How does a small protein grip a surface that is both oily and charged? Our target, the bacterial enzyme 2-iminobutanoate/2-iminopropanoate deaminase, offers helices and loops where hydrophobic side chains lie among acids and amides. A binder has to cover the former without stranding the latter. The structures and outcomes that follow are model predictions, untested by experiment.

Here is the target: MKKVLIEQEPIGHYTPGMISNGNLYISGQTSVDPATGKPAIGGIHAETFMALQKMEVVLQASGLTKEAVVMCRVYITSADLWADVNEAYAQFFGSHKPARAIIPIKELSHGCLIELEAIAELKG

And here is our starting minibinder, of 66 residues: MKKKRLYKIIYFKKNESGKYVLEKEIEVPVEVSSKKELKKVFEKYKKEAEKKGELAQGLFFLEELN

This is the structural model for those sequences.
Amino acid sequence: MKKVLIEQEPIGHYTPGMISNGNLYISGQTSVDPATGKPAIGGIHAETFMALQKMEVVLQASGLTKEAVVMCRVYITSADLWADVNEAYAQFFGSHKPARAIIPIKELSHGCLIELEAIAELKG
Amino acid sequence: MKKKRLYKIIYFKKNESGKYVLEKEIEVPVEVSSKKELKKVFEKYKKEAEKKGELAQGLFFLEELN
């Protein structure tokens, strides 16, 4: 079992990523911009890209690319956001299509519209 | 002593529908000695983006540079 750390330490009781049994477990990434402490400006499209980019930082710290992602769970604060989230998500992943769930939930912290978690597979 | 690090900055721009979409990503070397200095450098990138009608967000550490 190996911890994956990033430059900015989490405030809460979690590790950004955990490697175990050939898999990387990526902790939930909200749309909070680490430079401001607030959700990315620009609505659900920008918030989705921010969350996905934060996930990519954890992948990169593990020597992986987005093509290693096998499962992505996406939490949105309204079902009405689904189409916009799907559009930005598809642009980010391109031809790679991980297993996925998009689940409407209640409020997220800081007024975020989206949070996502992922599981990636290590090569070799 | 100043540390040299590689960061990623992401840029958004409004499309014809008025939605912010990802315009580009850049990797920039930054050499600073504190978080306050890093913030000032990022503010310069944000101001330059505004002049081009873009929104620079995120400041993602990628690696230490020699």

Each round mutates the best design so far, which we call the reference.

## Round 1: positions 7, 59 and 62

We change tyrosine 7 to methionine, leucine 59 to asparagine and leucine 62 to phenylalanine, and predicted affinity declines from the reference. Methionine lacks the hydroxyl Tyr7 can offer in its hydrogen bond to the target's Glu7, while the two leucines have little contact to lose. No reliable complex emerges, so we cannot apportion blame.

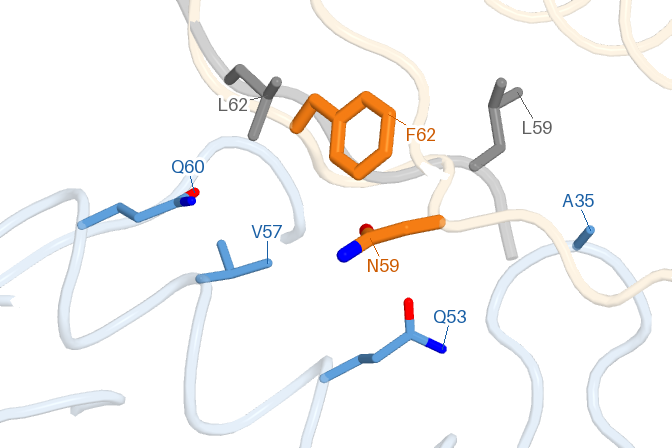
Leucine 62 to phenylalanine and leucine 59 to asparagine near the target's Gln53, Val57 and Gln60, with old side chains gray, new ones orange and target residues blue. Only one of the repeated predictions is pictured each time, with dashes for its possible hydrogen bonds; a bond that most other predictions lack is treated as absent in the text.

## Round 2: positions 8, 19 and 22

With lysine 8 to asparagine, lysine 19 to arginine and leucine 22 to valine, predicted recognition is far poorer. The lysines form salt bridges with the target's Glu56 and Asp84, and Leu22 rests against its Phe49. Shorter side chains at 8 and 22 may fall short of their partners, but the variant's placement is too uncertain to tell.

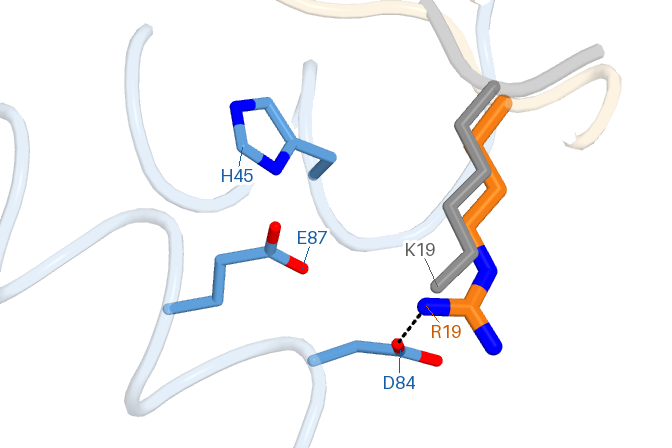
Lysine 19 to arginine, with the target's His45, Asp84 and Glu87.

## Round 3: positions 10, 22 and 55

Isoleucine 10 to methionine, leucine 22 to tyrosine and leucine 55 to isoleucine are together a predicted gain for binding. On the first strand, Ile10 touches only the target's Gln53, whereas flexible methionine also reaches Phe49 and Met50. On the second, Tyr22 keeps the Phe49 contact, lies against Gln91, and adds backbone hydrogen bonds with His45 and Gln91. Position 55 stays against the target's Ile41.

Broader coverage plausibly outweighs the hydrogen bonds that the binder's Tyr7 and Glu25 give up. All three mutations enter the reference, with the credit shared.

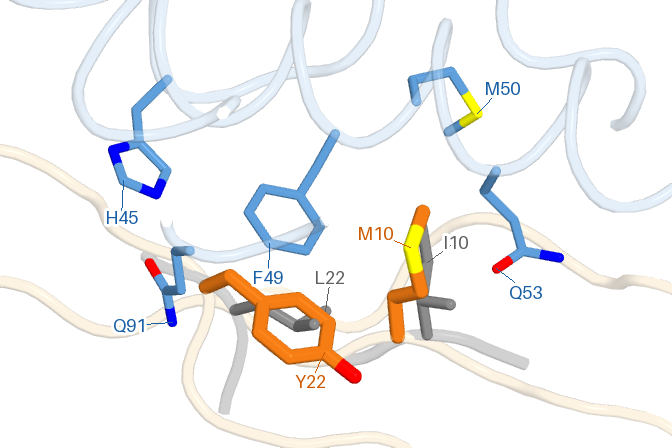
Leucine 22 to tyrosine and isoleucine 10 to methionine, with the target's His45, Phe49, Met50, Gln53 and Gln91.

## Round 4: positions 20 and 57

Relative to the reference, tyrosine 20 to valine with glutamine 57 to proline makes a much poorer predicted binder, with no dependable pose. Tyr20 covers the target's Gly42. Gln57, on the third strand, nestles against the target's Ala40, Ile41 and Met50 and hydrogen-bonds to the Ile41 backbone. Proline has no side-chain amide for that job and fits strands badly, though either mutation could be responsible.

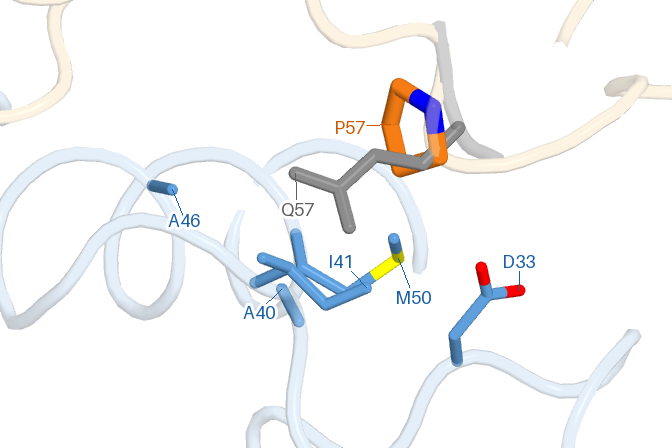
Glutamine 57 to proline, with the variant laid onto the earlier design's pose near the target's Ala40, Ile41 and Met50.

## Round 5: position 42

If we change phenylalanine 42 to isoleucine, binding is expected to improve. This helix position gives up its packing against the target's Ala35, while the binder's Tyr7 regains its hydrogen bond to the target's Glu7. The benefit may be indirect, perhaps through how the binder's helix sits on its own sheet. We carry Ile42 forward.

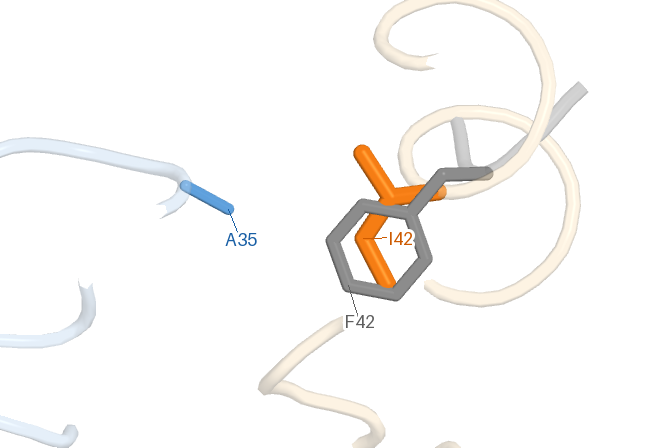
Phenylalanine 42 to isoleucine, with the target's Ala35.

## Round 6: position 12

With phenylalanine 12 to leucine, predicted engagement fades. The ring, on the first strand, spans the target's Ala46 and Phe49, but leucine reaches only Ala46. The binder's Lys8 and Met10 also stop packing against the target's Gln53, and its Tyr22 loses the bond to His45. The ring's size appears to help seat its neighbours.

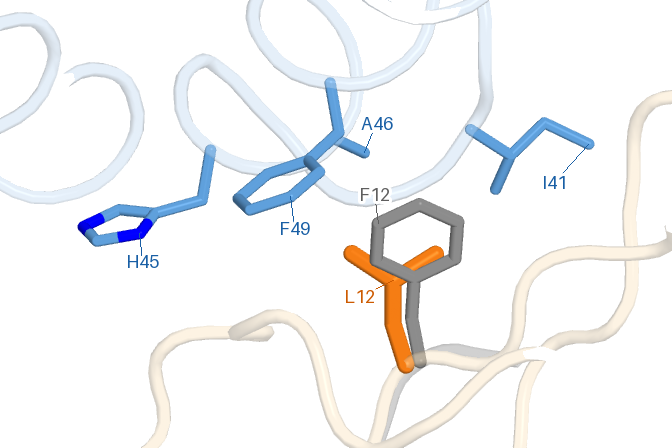
Phenylalanine 12 to leucine, with the target's His45, Ala46 and Phe49.

## Round 7: positions 7, 20 and 57

For tyrosine 7 to asparagine, tyrosine 20 to serine and glutamine 57 to valine, computed affinity drops steeply. These put at risk the contacts with the target's Glu7, Gly42 and Ile41 all at once. The variant finds no trustworthy position on the target, so the effects stay entangled.

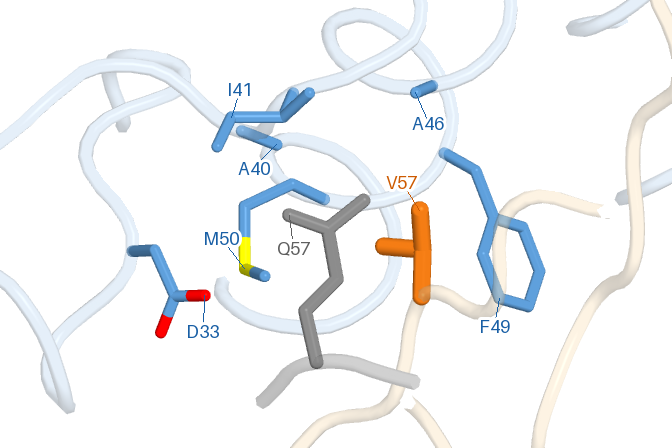
Glutamine 57 to valine, with the target's Ala40, Ile41, Phe49 and Met50.

## Round 8: position 8

In the lysine 8 to tyrosine variant, modelled recognition is poorer. Tyrosine still leans on the target's Gln53, but loses lysine's hydrogen bond to it and the salt bridge with Glu56. A neutral ring seems a poor substitute for a slender, charged chain on this polar patch.

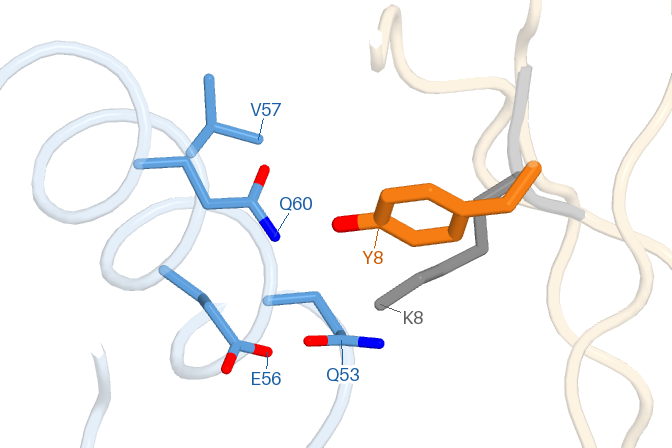
Lysine 8 to tyrosine, with the target's Gln53, Glu56 and Gln60.

## Round 9: position 57

Glutamine 57 to valine, now alone, is a large predicted loss for binding, and leaves no convincing pose. Valine suits a strand, but it is short and its side chain cannot hydrogen-bond to the backbone of the target's Ile41. Glutamine's reach and polar tip probably anchor the binder to this loop, which would also fit rounds 4 and 7.

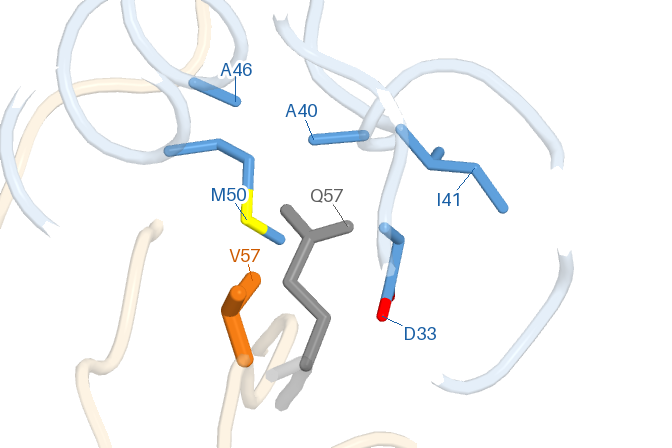
Glutamine 57 to valine, with the target's Asp33, Ala40, Ile41 and Met50.

## Round 10: positions 21, 46 and 62

Valine 21 to asparagine, lysine 46 to glutamine and leucine 62 to tyrosine give a weaker predicted binder than the reference. Tyr62 gains packing against the target's Gln60, but Asn21 only grazes His45, which valine sat against. Position 46 loses a marginal touch with the target's Thr36, and the binder's Lys8 lets go of Gln53. The new contact apparently fails to repay these losses.

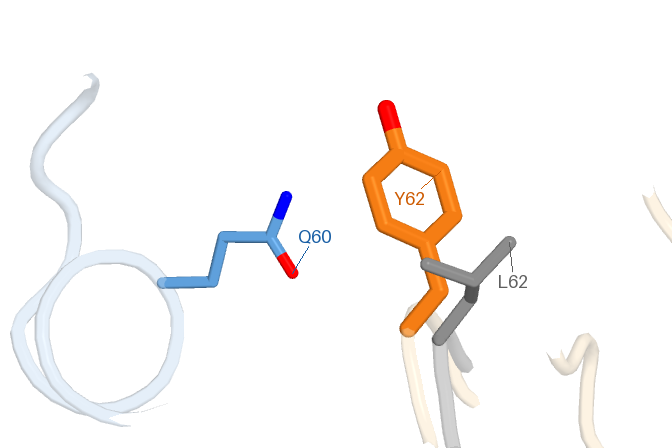
Leucine 62 to tyrosine, with the target's Gln60.

## Round 11: positions 19, 20 and 57

If we introduce lysine 19 to aspartate, tyrosine 20 to valine and glutamine 57 to proline, binding is expected to weaken sharply. This repeats round 4 and also puts an acid where lysine pairs with the target's Asp84. Repulsion is plausible, but without a credible complex we cannot judge what it adds.

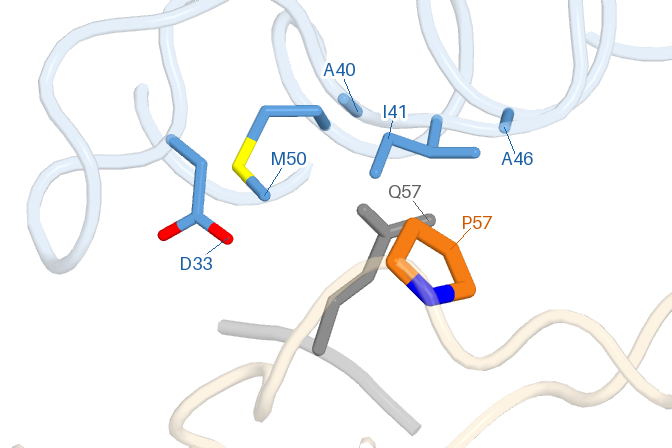
Glutamine 57 to proline, with the target's Ala40, Ile41 and Met50.

## Round 12: positions 19, 20 and 21

With lysine 19 to tyrosine, tyrosine 20 to serine and valine 21 to histidine, engagement is predicted to fade. Tyr19 trades the salt bridge with the target's Asp84 for packing on His45, Ser20 leaves Gly42, and His21 contacts Phe49 instead of His45. The binder's Phe12 and Tyr22 both lose Phe49, suggesting that the altered second strand disturbs this aromatic cluster.

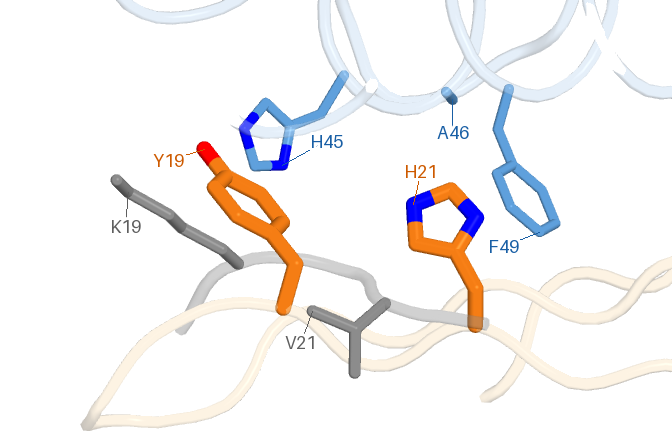
Lysine 19 to tyrosine and valine 21 to histidine near the target's His45, Ala46 and Phe49, with the old binder laid onto the new pose.

## Round 13: positions 21 and 62

For valine 21 to isoleucine with leucine 62 to glycine, predicted affinity improves. Isoleucine keeps the contact with the target's His45 and remains branched at the beta carbon, as strands prefer. In the loop, where leucine only brushed the target's Gln60, Gly62 makes a backbone hydrogen bond to it.

The binder's Leu59 gains contacts with the target's Pro34 and Met50, its Lys8 now holds Gln53 through a backbone hydrogen bond alone, and its Tyr7 releases Glu7. Glycine's flexibility may let the third strand settle closer, although neither mutation is tested separately. Both join the reference.

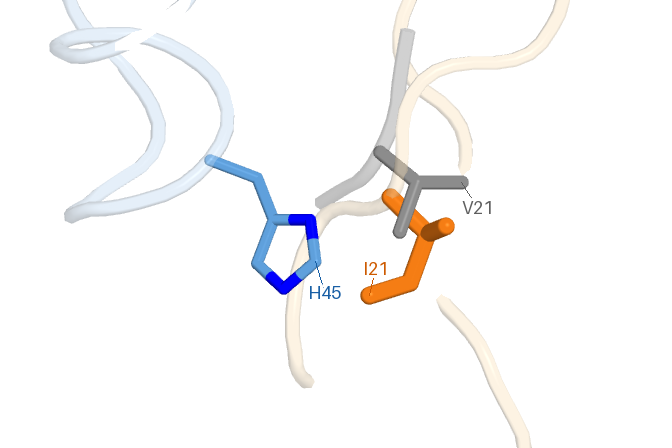
Valine 21 to isoleucine, with the target's His45.

## Round 14: position 20

With tyrosine 20 to valine alone, predicted recognition is much poorer. Valine still touches the target's Gly42, so the local contact does not explain it. Farther away, the binder's Met10 loses the target's Met50, and its Leu59 loses a backbone hydrogen bond to Gln53. Perhaps the broad ring helps orient the whole sheet.

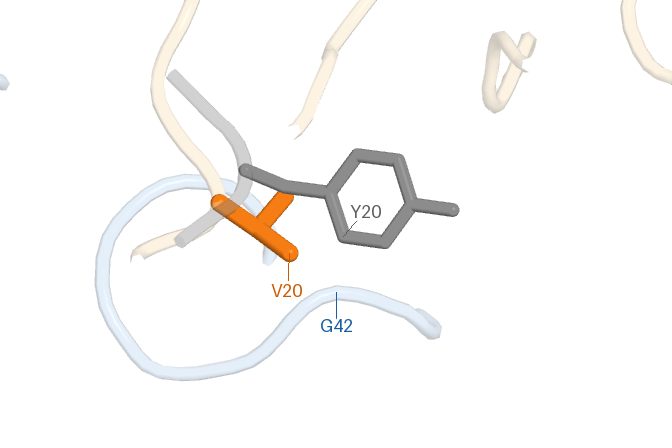
Tyrosine 20 to valine, with the target's Gly42.

## Round 15: positions 42 and 59

Isoleucine 42 to phenylalanine with leucine 59 to glutamine is a heavy predicted loss for binding. The first undoes round 5, and the restored ring makes no lasting target contact. Leu59 lies among the target's Pro34, Met50, Gln53, Lys54 and Val57; glutamine loses Met50 and Lys54, probably being too polar here. The binder's Gln57 also shifts its hydrogen bond from the target's Ile41 to Ala46. Both mutations may contribute.

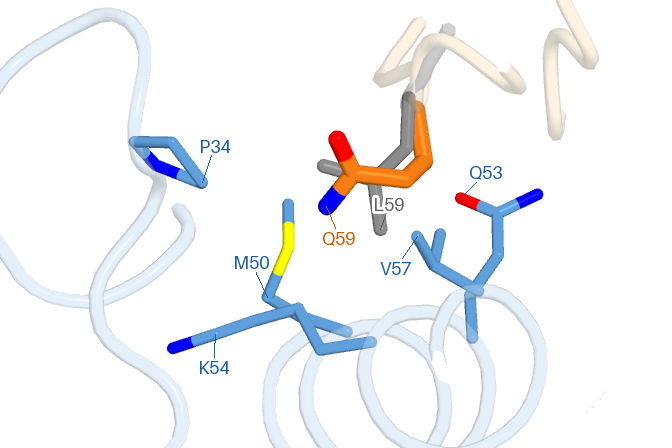
Leucine 59 to glutamine, with the target's Pro34, Met50, Gln53, Lys54 and Val57.

## Round 16: position 8

Relative to the reference, lysine 8 to arginine makes a far poorer predicted binder. Arginine forms a salt bridge with the target's Glu56, yet the backbone hydrogen bonds linking binder positions 8 and 59 to the target's Gln53 both disappear. Like tyrosine earlier, its bulky end may fit less well than lysine's, so charge alone seems insufficient.

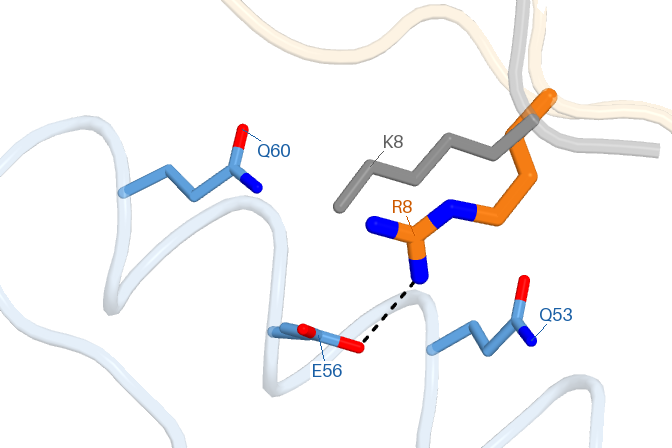
Lysine 8 to arginine, with the target's Gln53, Glu56 and Gln60.

## Round 17: positions 10, 21 and 53

If we change methionine 10 to leucine, isoleucine 21 to leucine and glycine 53 to aspartate, binding is expected to weaken greatly. Leu10 no longer reaches the target's Met50, Leu21 stays on His45, and binder position 53, in a loop, remains out of steady contact. New salt bridges appear, but the binder's Arg5 loses its own with the target's Glu7, and its Gln57 releases Ala40 and Ile41. That suggests a shifted fit, which we cannot pin on one mutation.

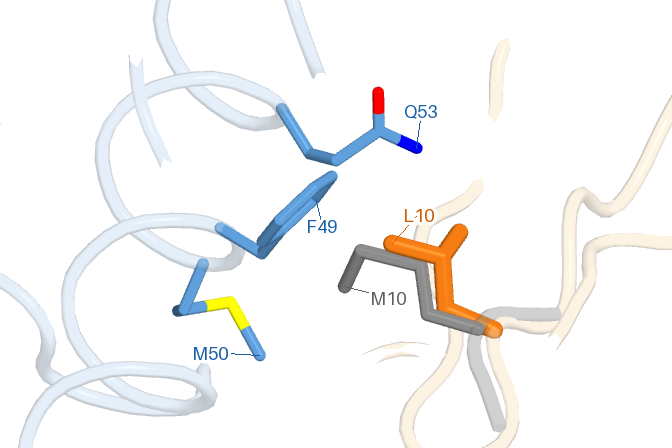
Methionine 10 to leucine, with the target's Phe49, Met50 and Gln53.

## What this target wants

The best design is the reference from round 13, with Met10, Ile21, Tyr22, Ile42, Ile55 and Gly62. It is predicted to bind far better than the start, through a confidently modelled interface.

Its sequence is: MKKKRLYKIMYFKKNESGKYIYEKEIEVPVEVSSKKELKKVIEKYKKEAEKKGEIAQGLFFGEELN

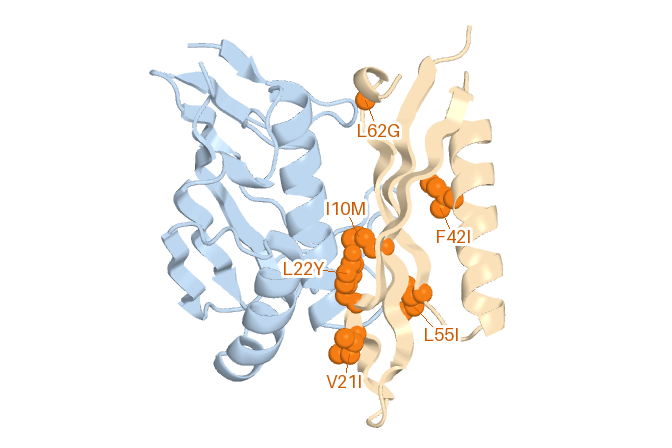
The whole final complex, with the target pale blue, the binder pale orange and side chains that differ from the start as orange spheres.

The predictions favor a hydrophobic centre over the target's Phe49, Met50 and Val57, built from a long, flexible Met10, aromatic Phe12 and Tyr22, and nonpolar Leu59 and Phe61. Around it, they favor the binder's Gln57 bonding to the backbone of the target's Ile41, a broad Tyr20 over Gly42, and a branched Ile21 against His45. At the rim, the preferred design pairs its Arg5 and Lys19 with the target's Glu7 and Asp84, keeps Lys8 beside Gln53, and brings Gly62 up to Gln60. In the binder's helix, Ile42 is preferred to phenylalanine.

The predictions argue against shrinking the rings at binder positions 12 and 20, removing the amide at 57, or putting bulkier groups at 8, and less directly against making 59 polar. Above all, they disfavor buying a new salt bridge at the cost of central packing and backbone hydrogen bonds.